Designing an antibody Fv against a pyridoxamine 5'-phosphate oxidase family protein

The binder covers a surface of strands, a short helical stretch and neighbouring loops on a pyridoxamine 5'-phosphate oxidase family protein from Georgenia yuyongxinii. Every structure and binding effect described here is computed rather than measured.

Target sequence: MSIKVEVAELGAAMAEHDFAYLLSPGQERPHVVALVPRLVGGELVLDSPGRSALALAGDHPAVTLVFPPRQASGFTLIVDGVVRAVDAESDSSGVPTLTVVPAHAILHRPAVRTS

Starting Fv: VH: QVQLPESGPRLVKPSETLSLTCSVSGESISISKYAWTWIRQHPGKGLEWIGNIFNSGRTNYSPSLKTRLTISIDTSKNQFYLRLNSATAADTAVYYCARGANIDRPSGYGINGLEVWGQGTTVTVSS VL: DIVMTQSPLSLPVTPGEPASISCRSSQSLTKKGGIPFLDWYLQKPGQSPQLLIYLDSYRFSGVPDRFSGSGSGTYFTLKISRVEAEDVGVYYCMQHLQLPLTFGQGTKVEIK

A model of the two together, with the target as the first chain:
Amino acid sequence: MSIKVEVAELGAAMAEHDFAYLLSPGQERPHVVALVPRLVGGELVLDSPGRSALALAGDHPAVTLVFPPRQASGFTLIVDGVVRAVDAESDSSGVPTLTVVPAHAILHRPAVRTS
Amino acid sequence: QVQLPESGPRLVKPSETLSLTCSVSGESISISKYAWTWIRQHPGKGLEWIGNIFNSGRTNYSPSLKTRLTISIDTSKNQFYLRLNSATAADTAVYYCARGANIDRPSGYGINGLEVWGQGTTVTVSS
Amino acid sequence: DIVMTQSPLSLPVTPGEPASISCRSSQSLTKKGGIPFLDWYLQKPGQSPQLLIYLDSYRFSGVPDRFSGSGSGTYFTLKISRVEAEDVGVYYCMQHLQLPLTFGQGTKVEIK
């Protein structure tokens, strides 16, 4: 079962979730890391996504964030987006970040057998 | 709002150095991970990428200009600069600064293209 | 260098009608499993260029939805579903897959 989430409503949907997995396209397998996205001005800011996610973002800017439900019966929030900015340098006092522009979002729950 | 006004001499004599400044306002280039970019447009022609610089000081240069080109950055003044040595009439153009998103790596550039542009400054190279 | 070739170079349009601009690259603009590294810019008369579409099909913030991009491999199209008088100017495609960044030669859109 899938329910479209308007990008403007993303903040409300994210408030029902604790964290996300960032899925970055890889050569053979996607790279996956767990993190807590921040929604800033309609964009997703990903602090300290790890060296692999930072390195992949330049060549593979299309990414997905998967927010698992707090309860097994709850909805997964799936956000597709595009990396707009990569901050991989440490010459400032900040942490490395990725900035992702959300393009599409859904709430998803596995189909339940009703027999 | 982020703005990128260009400034510098509008007339440059042949063989002299073309020098321009881009003043960044509305954000700090010391903490931003953008490609601070120079583009030019010859009279009646299209756009040509010149090069970029990151806040780390790393640069990428157009191969056609590389031997004459220096791009530098001063994070304390929130400015970046273009210097093109040995100017010729072929360097007459409108010069733009622009902000692009990129990873500061040898192999990567431009995730969201050139999002913010300056207003442009015309530089004429003639005697 | 990746050569970007636009057609047509001149496009007279009638307000209210659709318009289409094409761009070809001398090599594929796609990394494995990725989106094409191609942008579209508009330079209105007397103005600096502005970003319209990035990564082939994503509209930049504030760009009207009458603009859309599509394409694959080496062939890309910018479409305007209903041209307005404010859409006149020169349209450029640009690749940012690899350095040097290269632009198409431009398509001048003007009202008939």

Numbering runs sequentially along each chain. Binder residues are marked heavy or light, and each candidate is built on, and compared with, the running best.

1. Put simply, heavy Glu115Trp + light Tyr54Arg is predicted to make this binder stick much less tightly. Heavy Glu115 grazes target Arg84, while light Tyr54, in the framework, rests on target Val82. Arginine is plausibly a poor partner for valine, but the variant has no reliable pose to confirm this.

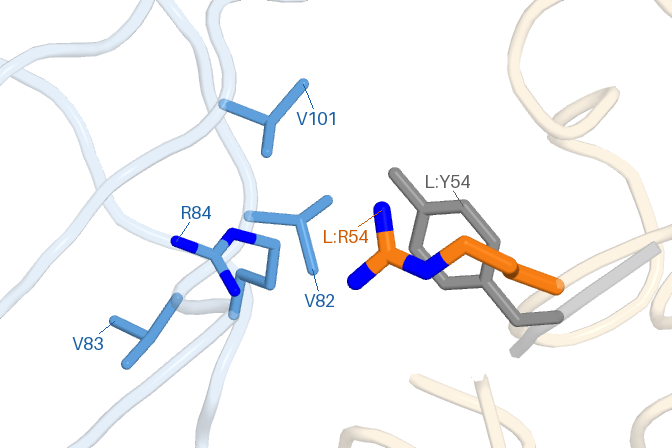
Light Tyr54Arg is overlaid on the earlier pose near target Val82 and Arg84, with the old side chain gray, the new one orange and target residues blue. Each close-up shows one of several predicted models, with close polar atoms joined by dashes; the text goes by what most predictions agree on, which may be fewer bonds.

2. Introduced into this binder, heavy Tyr34Arg + heavy Phe54Met is a predicted setback. In CDR-H1, heavy Tyr34 hydrogen-bonds to target Arg84; heavy Phe54, in CDR-H2, has no consistent partner. Facing arginine with arginine could be repulsive, though the new pose is uncertain.

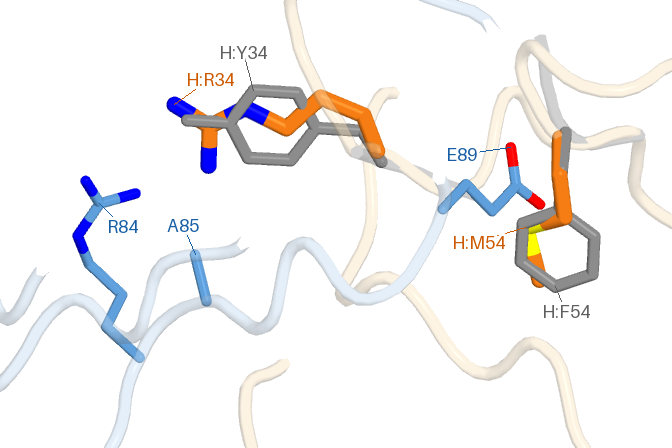
Heavy Tyr34Arg + heavy Phe54Met is overlaid on the earlier pose beside target Arg84, Ala85 and Glu89.

3. The expected effect of heavy Ile31Val + heavy Arg105Ala on affinity is detrimental. Heavy Ile31 in CDR-H1 makes no lasting contact, and heavy Arg105 in CDR-H3 only brushes target Gly58 and Asp59. These faint contacts, with no dependable new pose, leave the loss unexplained.

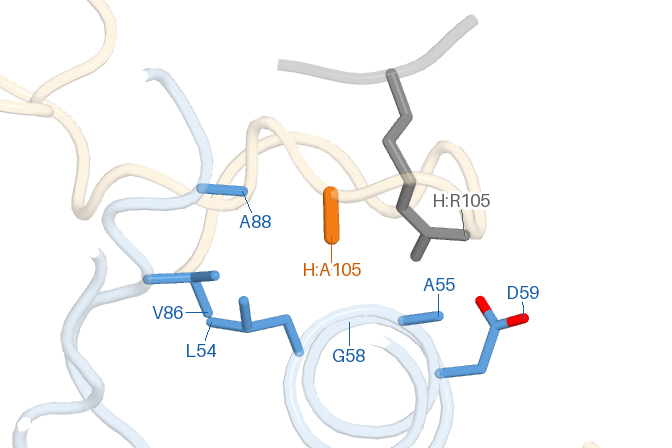
Heavy Arg105Ala is overlaid on the earlier pose near target Gly58 and Asp59.

4. Heavy Lys33Thr + heavy Asp104Asn should, by prediction, make the binder hold less tightly. Heavy Lys33 in CDR-H1 forms salt bridges with target Asp87 and Asp91, which a short, neutral threonine cannot do. Heavy Asp104 in CDR-H3 has no regular partner. The variant's placement is unresolved.

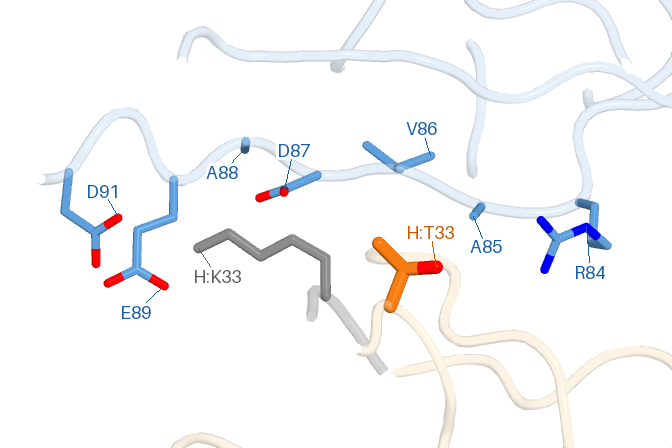
Heavy Lys33Thr is shown with target Asp87, Glu89 and Asp91.

5. Introduced alone, heavy Lys33Tyr is a large setback for predicted binding. Again no trustworthy pose emerges. Small threonine and bulky tyrosine both remove the positive charge, suggesting that charge is what suits this acidic part of the target.

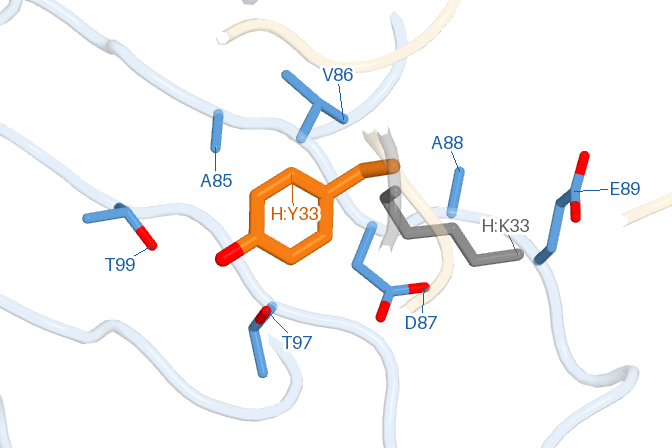
Heavy Lys33Tyr is overlaid on the earlier pose near target Asp87, Glu89 and Thr99.

6. For heavy Arg105Tyr + heavy Ile111Leu, the computed effect on affinity is strongly detrimental. Heavy Ile111 in CDR-H3 has no stable contact, and the variant cannot be placed with confidence. Both replacements of heavy Arg105 remove a positive charge near target Asp59, a possible cause, although neither comes alone.

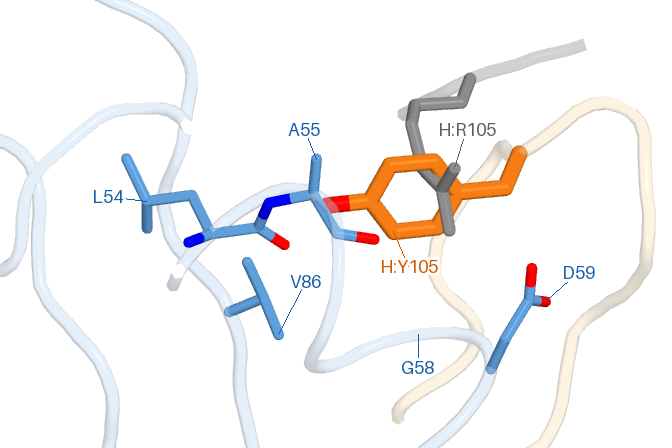
Heavy Arg105Tyr is overlaid on the earlier pose beside target Ala55, Gly58 and Asp59.

7. Put simply, heavy Asn102Ser + heavy Asn112Ser makes the modelled binder stick more tightly. Both CDR-H3 asparagines only skim the target strand running from Val82 to Val86. Heavy Ser102 now pairs backbone to backbone with target Arg84 and Val86 and lies against Ala85, while heavy Ser112 has no consistent contact. Heavy Lys33 gains a backbone hydrogen bond to target Arg84 as heavy Tyr34 loses its bond there. Smaller side chains may let the loop approach the strand, but credit belongs to the pair. This becomes the running best.

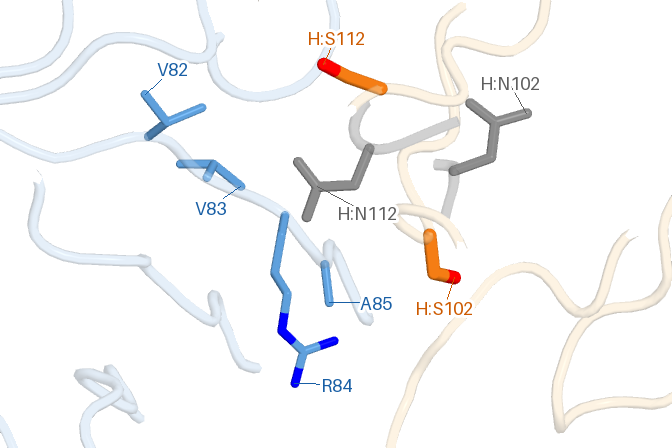
Heavy Asn102Ser + heavy Asn112Ser is shown along target Val82, Val83, Arg84 and Ala85.

8. Introduced into the running best, heavy Ala101Glu is an expected setback for binding. The CDR-H3 alanine sits against target Arg84, so a salt bridge might seem available. Instead the binder adopts a different pose, with the glutamate hydrogen-bonded to target Ser52. The original site may lack room for a long, charged side chain.

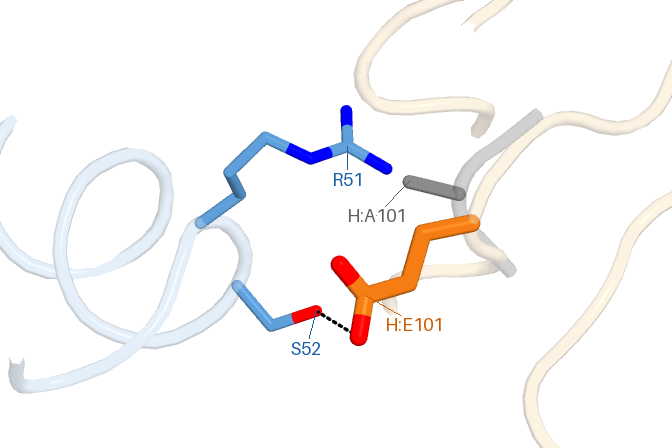
Heavy Ala101Glu is shown near target Arg51 and Ser52, with the old binder overlaid on the new pose.

9. The predicted effect of heavy Asp104Tyr on affinity is strongly beneficial. Where aspartate has no steady partner, tyrosine nestles against target Leu54, Val86 and Ala88 and pairs its backbone with Val86. An aromatic ring probably covers this nonpolar patch better than a carboxylate can.

The pose shifts too. Heavy Ser32 hydrogen-bonds to target Asp87, and heavy Arg58 forms a salt bridge with target Glu89. Heavy Lys33 trades its Asp87 salt bridge and Arg84 backbone bond for a backbone bond to Asp87, and heavy Tyr34 leaves target Arg84. The substitution is carried forward.

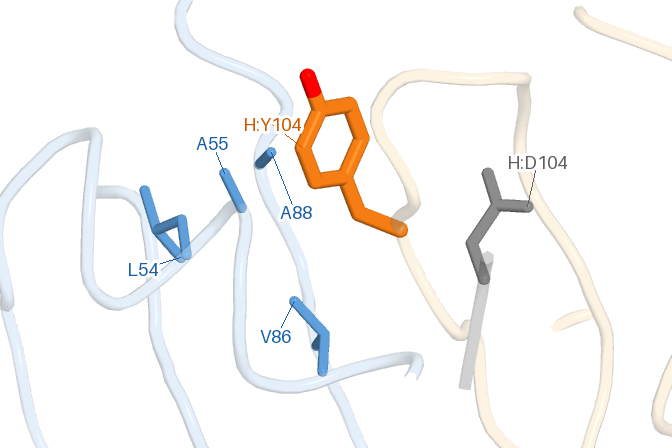
Heavy Asp104Tyr is shown with target Leu54, Ala55, Val86 and Ala88.

10. Heavy Pro106Lys + heavy Tyr109Ser is predicted to make the binder stick far less tightly. In CDR-H3, heavy Pro106 rests on target Ala55, and heavy Tyr109 both lies against and hydrogen-bonds to target Glu89. Neither replacement keeps a lasting contact, and heavy Ala101 and Ile103 slip off target Ala85. The loop seems to lose support on both sides.

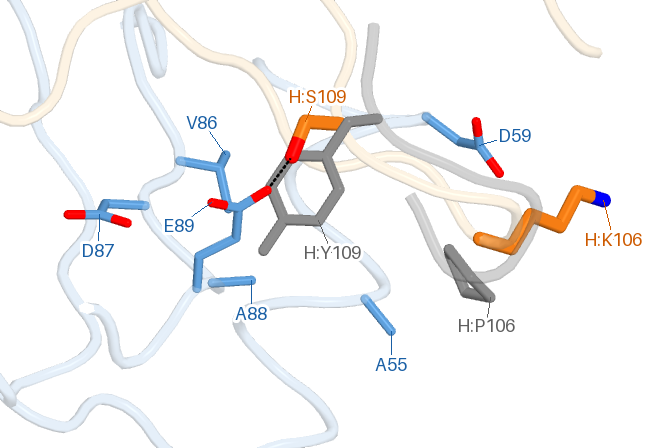
Heavy Pro106Lys + heavy Tyr109Ser is shown with target Ala55, Asp59 and Glu89.

11. Introduced together, heavy Ile103Ser + heavy Tyr104Val is a major setback in the model. Heavy Ile103 in CDR-H3 covers target Gly58 and Ala85, whereas serine rests only on Val86. The valine merely grazes the patch that heavy Tyr104 fills, and loses its backbone pairing. Heavy Arg58 and Pro106 also lose their partners. Both replacements are probably too small for this surface.

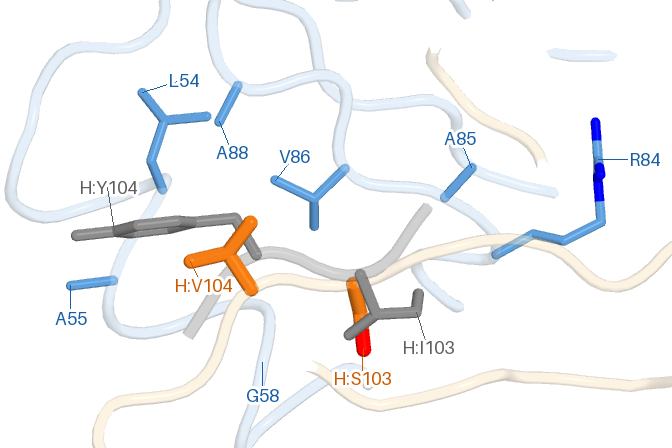
Heavy Ile103Ser + heavy Tyr104Val is shown with target Leu54, Gly58, Ala85, Val86 and Ala88.

12. For heavy Pro106Glu, the expected effect on affinity is strongly detrimental. Contact with target Ala55 gives way to a negative charge near target Asp59. Heavy Lys33 and Tyr34 regain earlier contacts, but heavy Ser32 and Arg58 lose theirs. Repulsion may contribute, yet lysine here also loses target Ala55, suggesting that proline's compact, rigid ring matters.

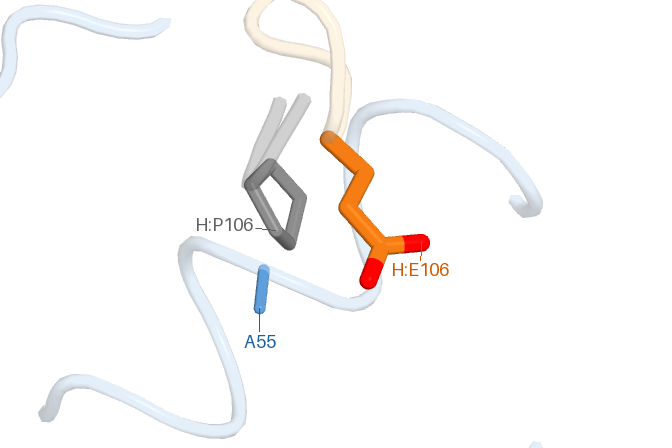
Heavy Pro106Glu is shown beside target Ala55.

13. Put simply, heavy Tyr109Arg + light Leu55Trp makes the computed binding much weaker. The arginine exchanges target Glu89 for a salt bridge with Asp91. In CDR-L2, tryptophan keeps leucine's contact with target Val82 and adds Pro61. However, heavy Tyr104 loses its backbone bond to target Val86, and heavy Ile103 leaves Ala85. The new contacts apparently cannot compensate for a disturbed CDR-H3.

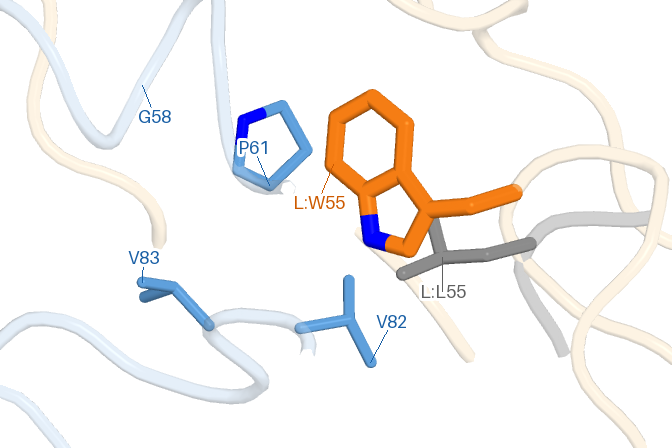
Light Leu55Trp is shown with target Pro61 and Val82.

14. Introduced into the running best, heavy Ser102Phe + light Tyr58Phe is a severe predicted setback. Heavy Ser102 pairs its backbone with target Val86, and light Tyr58 in CDR-L2 rests on target Val82. The light chain loses only a hydroxyl, so crowding at heavy 102 is the likelier cause, though no reliable pose is available.

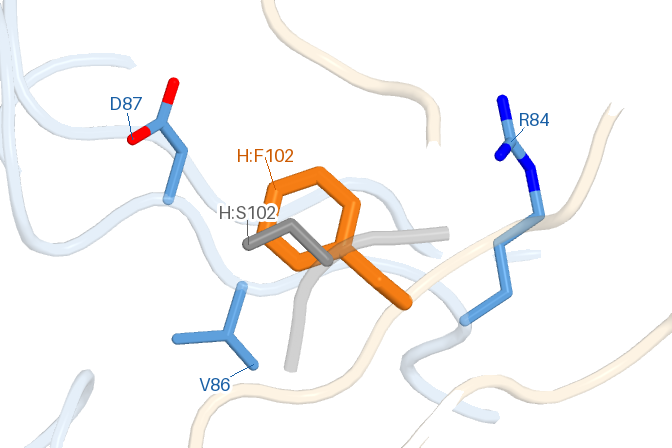
Heavy Ser102Phe is shown with target Arg84, Val86 and Asp87.

15. The modelled effect of light Lys32Arg + light Leu55Gln on affinity is beneficial. In CDR-L1, lysine only brushes target His60, whereas arginine lies against target Gln27 and hydrogen-bonds to its backbone. The glutamine touches target Pro61 and Val82 lightly, giving up leucine's firmer contact. Light Ile35 gains target Val82 and light Tyr58 gains Ala103, although heavy Glu115 now approaches the like-charged target Glu43. Arginine's reach may help, but the pair is not separated. Both are kept.

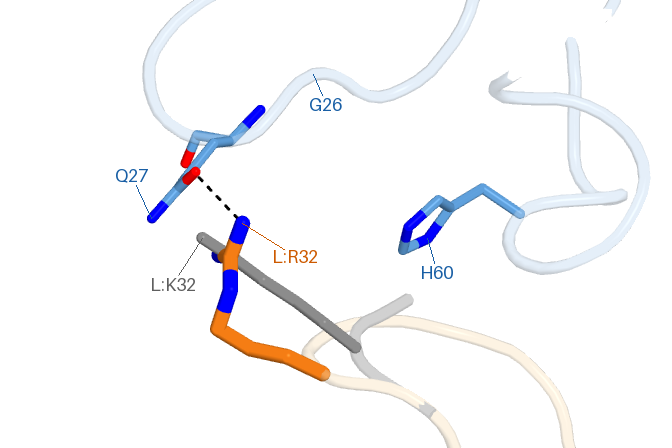
Light Lys32Arg is shown with target Gly26, Gln27 and His60.

The best design overall carries heavy Asn102Ser + heavy Asp104Tyr + heavy Asn112Ser + light Lys32Arg + light Leu55Gln. It is predicted, with a confidently modelled interface, to bind far better than the start.

Final Fv: VH: QVQLPESGPRLVKPSETLSLTCSVSGESISISKYAWTWIRQHPGKGLEWIGNIFNSGRTNYSPSLKTRLTISIDTSKNQFYLRLNSATAADTAVYYCARGASIYRPSGYGISGLEVWGQGTTVTVSS VL: DIVMTQSPLSLPVTPGEPASISCRSSQSLTKRGGIPFLDWYLQKPGQSPQLLIYQDSYRFSGVPDRFSGSGSGTYFTLKISRVEAEDVGVYYCMQHLQLPLTFGQGTKVEIK

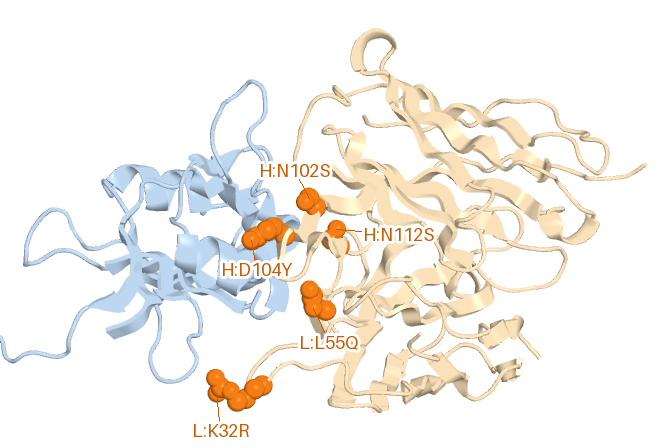
The whole final complex shows the target in pale blue, the binder in pale orange and the side chains that differ from the start as orange spheres.

The predictions favor a CDR-H3 whose backbone pairs with target Val86. That arrangement appears to need small residues at heavy 101 and 102, a sizeable nonpolar one at heavy 103, an aromatic ring at heavy 104 over target Val86 and Ala88, proline at heavy 106 against target Ala55, and tyrosine at heavy 109 against target Glu89.

Around this core, the final model places positive charges at heavy 33, 58 and 105, opposite target Glu43, Glu89 and Asp59 respectively. Light Ile35, Phe37, Tyr54 and Tyr58 cover the largely nonpolar area around target Pro61 and Val82, and light Arg32 reaches target Gln27. The predictions argue against enlarging heavy 101 or 102, shrinking heavy 103 and 104, putting charge at heavy 106, or neutralizing heavy 33 or 105. Lessons drawn only from paired substitutions remain the most tentative.